# Fitting a Nanobody to a Surface of Helices and Strands

How can one binder cover a hydrophobic patch, satisfy exposed backbone groups and accommodate the charges beside them? Burying nonpolar surface is generally favorable, but a polar group that gives up water needs a partner in return. This is the problem posed by a site on an Asp23/Gls24 family envelope stress response protein from Corynebacterium.

The target sequence, which may be one domain of the protein: MSDSVESPTTRFELDAPAAHRIVEAVLGTQGVAKLHAGSFGEVSLLYPGQRIAGLKRPNPRDDRHLEVHIVFDMAEQVPVKDVAEGARAAALEACSELSRVDVVVADAISSALDTNKE

The starting binder, a nanobody of 125 residues: QVQLVESGGGSVQAGGSLRLSCAASGSILRFASMGWFRQAPGKEREGVAALVLYDLSTYYADSVKGRFTVSLDNAKNTVYLQMNSLKPEDTALYYCAAALRYRPGQLDPGNYNYWGQGTQVTVSA

A model of the two together, with the target as the first chain:
């Protein structure tokens, strides 16, 4: 037997259903407004027939390391550090196969309607 | 300073079709979702259809499923509502709306930050 012995179940590929679960969990985090596709739309995962903005593999050969780009909502008055940690934890909880999640807070908005206008 | 401008409303006989357009004055990619709402006289505004921008998923009120389709043209910063098999019950002022952030309840008007002025749809029996 000349091949390296690895369990067939140790290989993990981040598929579209898992990516959607991760996104749903991140979007449910207090202080997260939406995902951010990067300045040029470059932050995305591509699957047959669909694109999921806001997720990126920093190393394309490592499906267990994920970068999540978010937009922070200032109206929730949660420190941005706590929002980022919440999003990271949510992603790891949604997909236990991930070994590392990095969160990039790419922008901020305020969802409060007209509270500062006039 | 986002402006949303609806067009395409009008009068049609029952069973007919209309296509509504909502043009945004700037890039729609800054929004989390866009949606269509309607309000008949004496009734509360209700969600009709919505589109979530990160993956283009769509949501519909039960009363319009199979008859209405929401779609997007990124190049034109425009969202459409194709309305087929129209019924007199669809008569309403139709609004386009955009949300700055994602929230559950894509058809909940309370989740939307920007609104157009509306376009009238009238369906004769």

Numbering is sequential along each chain and follows no antibody convention. Nothing here has been assayed: structures and effects on binding are all computed. Each design modifies the running best, initially the starting nanobody, and its substitutions carry forward only if it takes that place.

## The hydrophobic patch and the adjoining strand

The first design combines A32->W and R101->N. Binder A32, in CDR1, rests against target K34. Binder R101, in CDR3, forms salt bridges with target D73 and E76, hydrogen-bonds to the V32 backbone and lies against A33 and S111. If this pair is tested, it is expected to come out behind the running best. No reliable bound structure emerges. Asparagine cannot form the salt bridges and tryptophan may crowd K34, so either could be responsible.

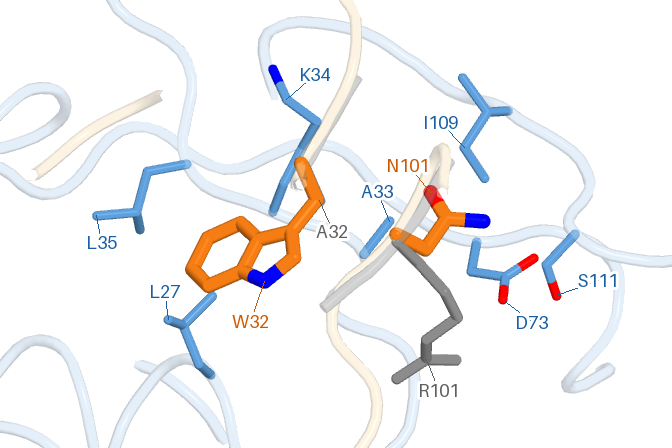
R101->N and A32->W overlaid on the earlier pose near target A33, K34 and D73, with old side chains gray, new ones orange and target residues blue. Dashes in these pictures mark polar contacts in a single prediction; the text goes by what most predictions agree on, which may be fewer bonds.

Next come Y54->F, D55->E and Y102->F. Binder Y54, in CDR2, sits among the hydrophobic target residues V23, L27, L35 and I52, its backbone hydrogen-bonded to that of A53. Binder D55 hydrogen-bonds to target H20, while binder Y102 covers target L27 and pairs its backbone with A33. The predicted effect on binding is a probable impairment. The new contacts are uncertain, but the result suggests that a tyrosine hydroxyl or the length of the acidic side chain matters.

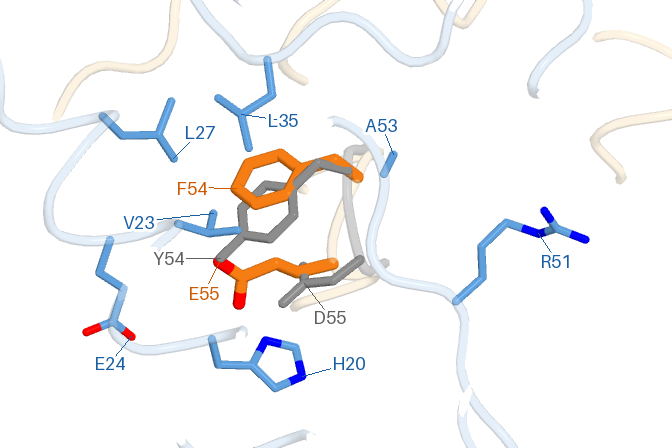
Y54->F and D55->E beside target H20, V23, L27 and L35.

Y54->Q, R101->V and N113->D alter the tyrosine on the patch, the salt-bridging arginine and an asparagine that grazes target S111. Binding by this variant is predicted to trail that of the running best. Its placement is unresolved; plausibly, polar glutamine suits the patch poorly and valine leaves the target's acids unpaired.

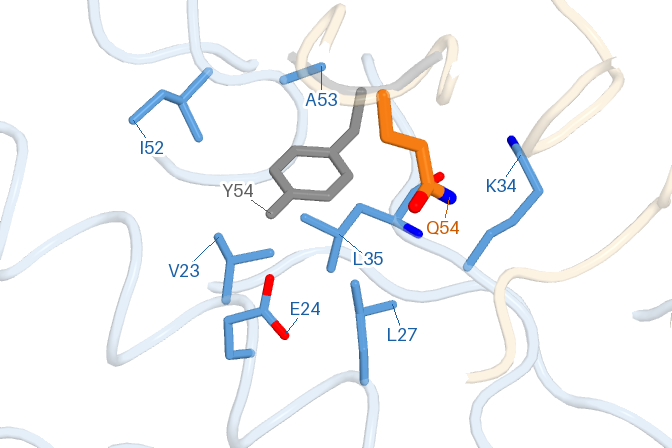
Y54->Q overlaid on the earlier pose among target V23, L27, L35 and I52.

R101->L, Y102->M and N113->V put aliphatic side chains where CDR3 meets the target's acidic pair, L27 and S111, respectively. The computed consequence is weakened binding, with no dependable pose. Leucine can imitate the hydrocarbon stem of arginine but not its charged tip, and methionine lacks a flat ring, so both may give up useful contacts.

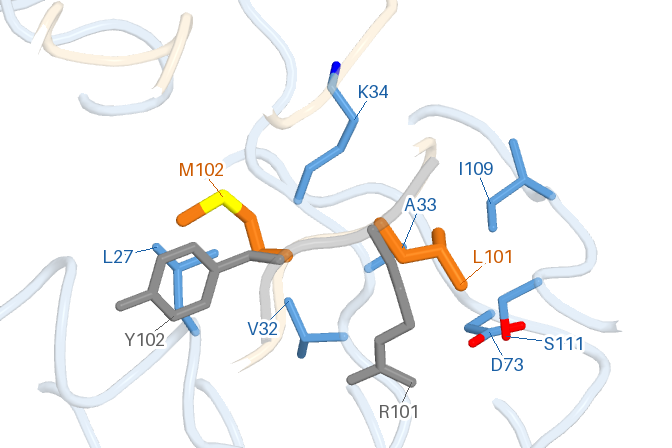
R101->L and Y102->M overlaid on the earlier pose near target L27, A33 and D73.

The next design carries L29->H, Y54->K and L100->D. Besides changing the tyrosine on the patch, it replaces binder L29, whose backbone hydrogen-bonds to target K34, and binder L100, which brushes target A33, K34 and I109 through S111. By prediction, a test should place it behind the running best. Its geometry is unsettled, although burying a lysine charge in the patch would probably be costly.

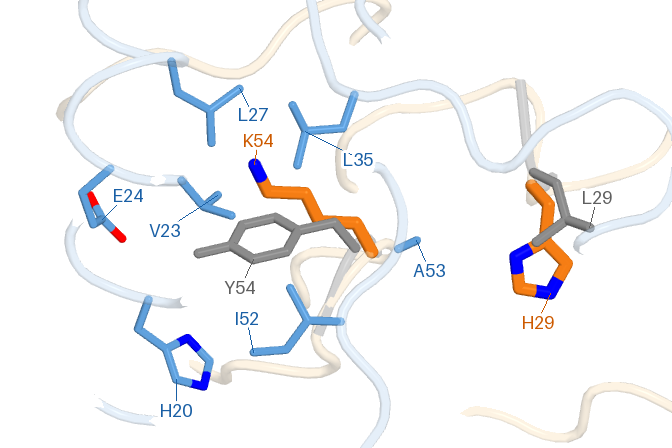
Y54->K and L29->H overlaid on the earlier pose, with target V23, L27 and I52.

## The rim at target K34 and the neighboring patch

F31->L and Y112->T remove two aromatic rings. Binder F31 only skims target K34, and binder Y112 has no lasting contact with the target. A probable impairment is predicted here, and no clear pose results. The contacts do not explain the loss; perhaps these rings support the binder's own loops.

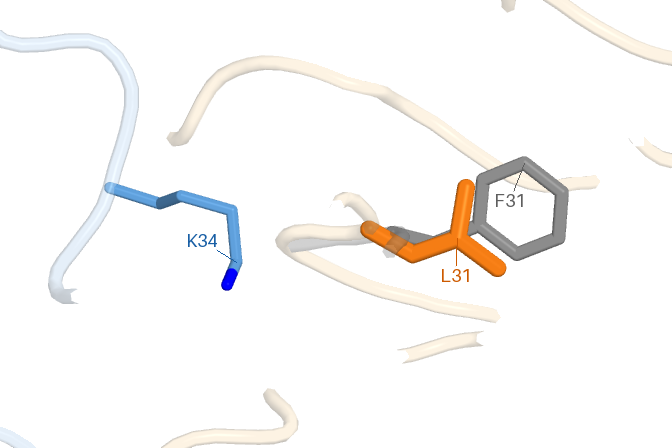
F31->L beside target K34.

Y54->A, R103->S and N113->P change the patch tyrosine and two binder residues in slight contact with target S111. Modelled binding falls short of the running best, leaving the arrangement in doubt. Alanine likely leaves much of the patch uncovered, and proline may distort CDR3.

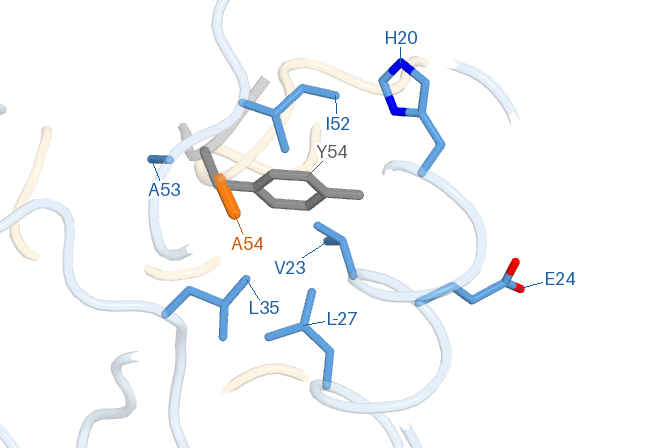
Y54->A facing target V23, L27, L35 and I52.

Y54->I and Y102->F replace both tyrosines that touch target L27 with nonpolar residues. The expected consequence is weaker binding. No trustworthy structure shows why, but hydrophobicity alone seems insufficient for at least one of these positions.

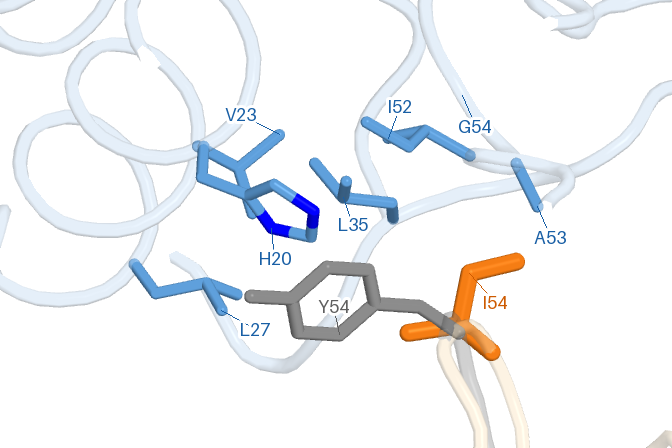
Y54->I overlaid on the earlier pose against target V23, L27, L35 and I52.

R30->D and F31->W reverse a charge and enlarge a ring at two binder positions that lightly touch target K34. If tested, this design is predicted to come out ahead of the running best. The backbone of binder D30 now hydrogen-bonds to K34, while W31 remains a glancing contact. Removing a positive charge near a lysine may ease repulsion, though neither substitution is isolated. Both carry forward in the new running best.

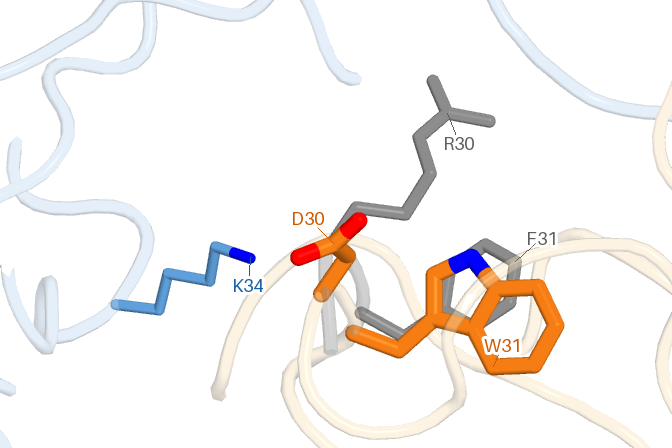
R30->D and F31->W beside target K34.

## The helix at target D114 and the acidic pair

A32->H and Y114->W enlarge two contact residues. Binder A32 lies against target K34; binder Y114 hydrogen-bonds to target D114 and rests on it and T115. The prediction is a probable impairment, and a large one. The complex cannot be placed with confidence. Position 32 may lack room, as the tryptophan there also suggested, or position 114 may need its tyrosine.

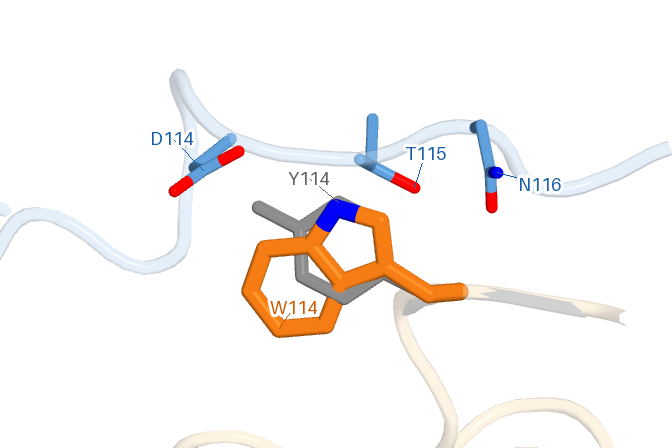
Y114->W overlaid on the earlier pose beside target D114, T115 and N116.

D30->N, L100->M and R101->T change the aspartate bonded to target K34, a leucine now lying against target D114, and the arginine paired with target D73 and E76. Predicted binding trails the running best by a wide margin. No new contacts can be assigned, but short, neutral threonine cannot replace the salt bridges, a likely contributor.

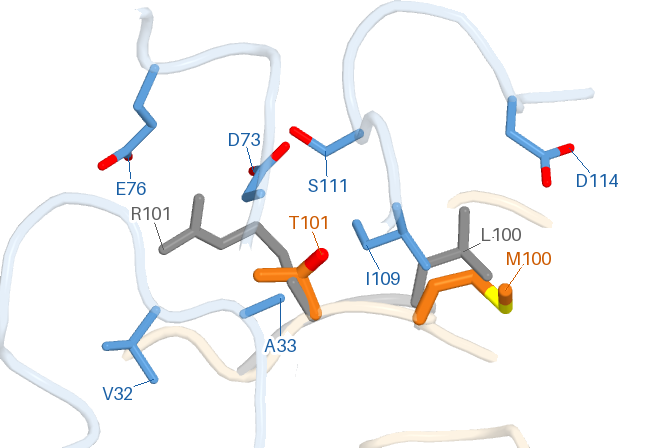
R101->T and L100->M overlaid on the earlier pose near target D73, E76 and D114.

Y54->P, L100->F and R103->Q alter the patch tyrosine, the leucine against target D114 and an arginine now without a steady partner. The computed consequence is greatly weakened binding and an undefined pose. Proline lacks both an aromatic ring and a backbone NH, so it could disturb the packing and the pairing with target A53 together.

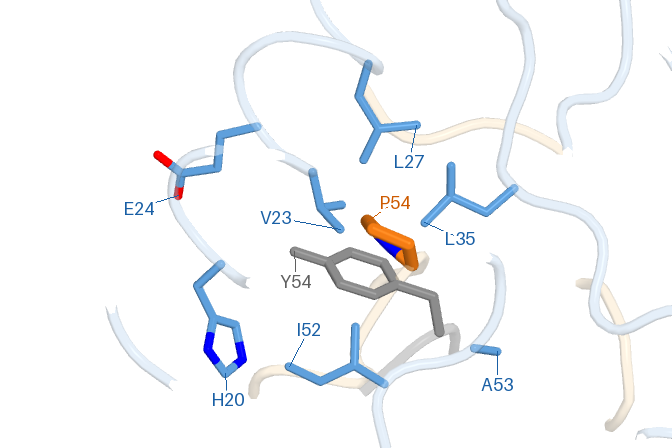
Y54->P overlaid on the earlier pose near target L27, I52 and A53.

W31->F, Y54->S and R101->G shrink the binder residues at target K34, the hydrophobic patch and the acidic pair, respectively. In a test, this design would be expected to finish far behind the running best. No convincing complex is obtained, presumably because serine and glycine strip away nonpolar packing and charge pairing at once.

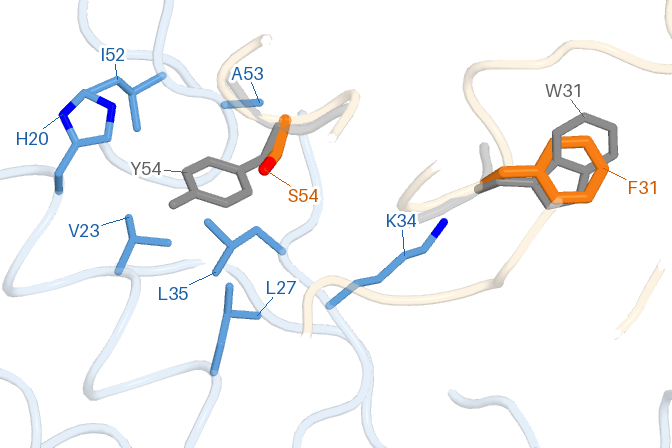
Y54->S and W31->F overlaid on the earlier pose near target L27, K34 and I52.

Next are L53->M, R101->K and G110->S. Of the old residues, only R101 steadily contacts the target, at V32, A33, D73 and E76. The predicted effect is a probable improvement. Binder K101 keeps both salt bridges and the packing against A33 but loses the hydrogen bond to V32. Positive charge on a long side chain thus seems to matter more than arginine itself. The contacts do not reveal which substitution supplies the gain, and all three enter the running best.

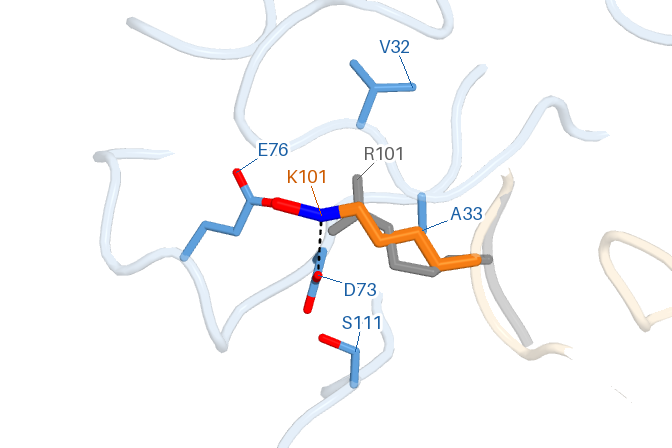
R101->K with target V32, A33, D73 and E76.

## The loop margins and the central contacts

W31->F, G105->Q and D108->R restore the original ring at the fringe of target K34 and change two CDR3 residues that have no persistent target contact. Binding by this variant is predicted to surpass that of the running best. Binder F31 still only grazes K34, and Q105 and R108 find no steady partners. Elsewhere, binder K101 regains the hydrogen bond to target V32 but loses its salt bridge to D73, while binder D30 and D55 lose their hydrogen bonds to target K34 and H20. These exchanges do not explain the gain, which may arise from loop conformation. All three substitutions carry forward.

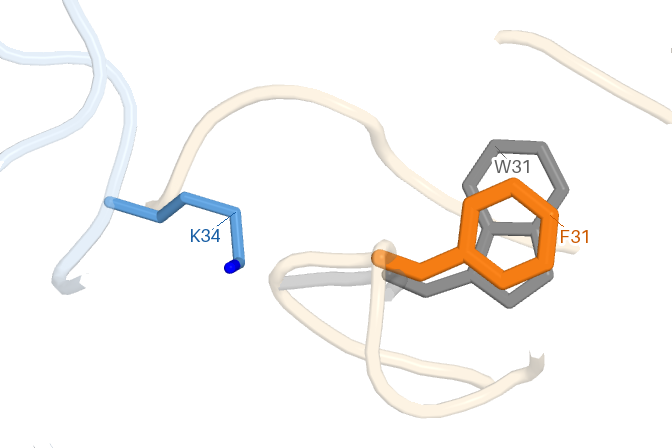
W31->F beside target K34.

L29->Y, D30->I and D55->N replace two binder residues now skimming target K34 and the aspartate resting on target H20. The modelled consequence is weakened binding. Binder Y29 gains a backbone hydrogen bond to K34 and I30 stays in light contact, but N55 merely brushes target H20 and R51. Looser packing at H20, or the loss of negative charges near basic residues, may outweigh the new bond.

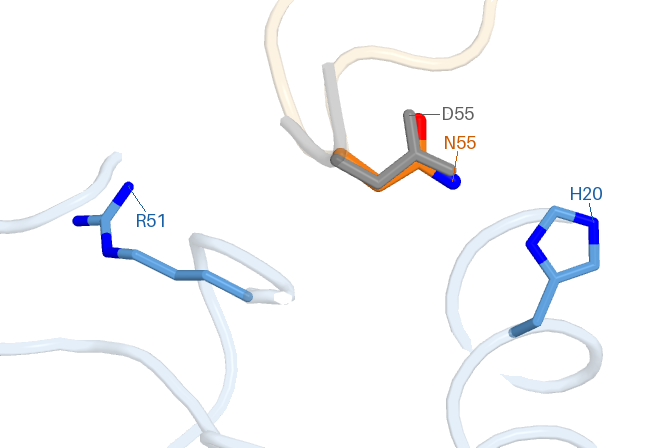
D55->N near target H20 and R51.

K101->S and Y102->F change the lysine that engages target V32, A33 and E76 and the tyrosine that meets target L27 and A33. If tested, the pair is expected to land far behind the running best. Its pose is indeterminate. Loss of the salt bridge is a plausible cause, although every design containing F102 has also fared worse.

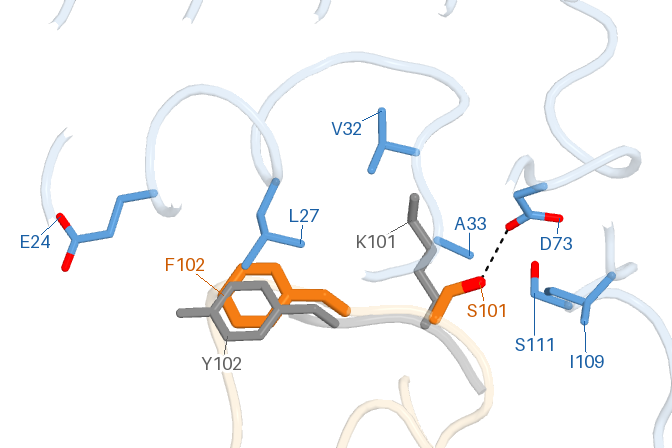
K101->S and Y102->F near target L27, V32, A33 and D73.

L29->N, Y54->L and L100->I alter the patch tyrosine and two binder leucines at the edge of target K34, with L100 also grazing target A33 and I109 through S111. Computed binding lags far behind the running best, and the new contacts cannot be established. Leucine at 54, like isoleucine, may reproduce the nonpolar character of tyrosine without its reach or shape.

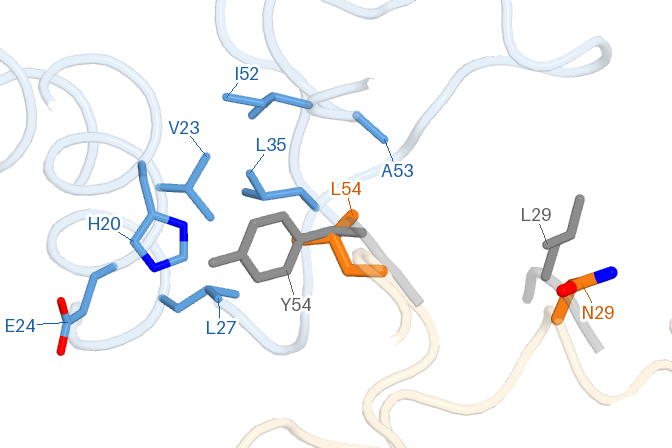
Y54->L and L29->N, with target V23, L27, L35 and I52.

## The interface as a whole

The best design overall carries R30->D, L53->M, R101->K, G105->Q, D108->R and G110->S, with position 31 back at phenylalanine. It is predicted to bind far better than the starting nanobody, although confidence in its interface is only moderate.

Its sequence: QVQLVESGGGSVQAGGSLRLSCAASGSILDFASMGWFRQAPGKEREGVAALVMYDLSTYYADSVKGRFTVSLDNAKNTVYLQMNSLKPEDTALYYCAAALKYRPQQLRPSNYNYWGQGTQVTVSA

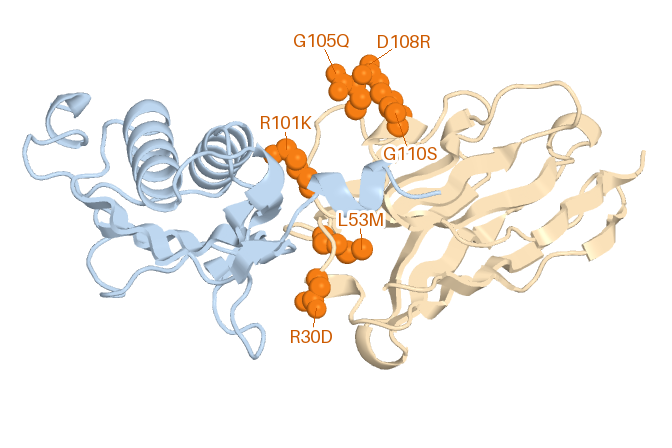
The final complex, with the target pale blue, the binder pale orange and side chains that differ from the start as orange spheres.

Because substitutions always come in groups, the preferences at single positions remain inferences. The predictions favor tyrosine at binder position 54, covering target V23, L27, L35 and I52, and another at 102 against L27, with their backbones paired to target A53 and A33, respectively. At binder position 101 they favor a long cation, lysine or arginine, within reach of target E76.

Around this center, the favored binder keeps a small A32 against target K34, D55 against target H20, N113 hydrogen-bonded to the target S111 backbone and Y114 hydrogen-bonded to target D114. It also has an acid at 30 and an aromatic ring at 31. The predictions argue against a neutral residue at 101, bulk at 32 and even conservative replacement of the contact tyrosines. They favor preserving the chemistry of these central contacts while varying the loop positions around them.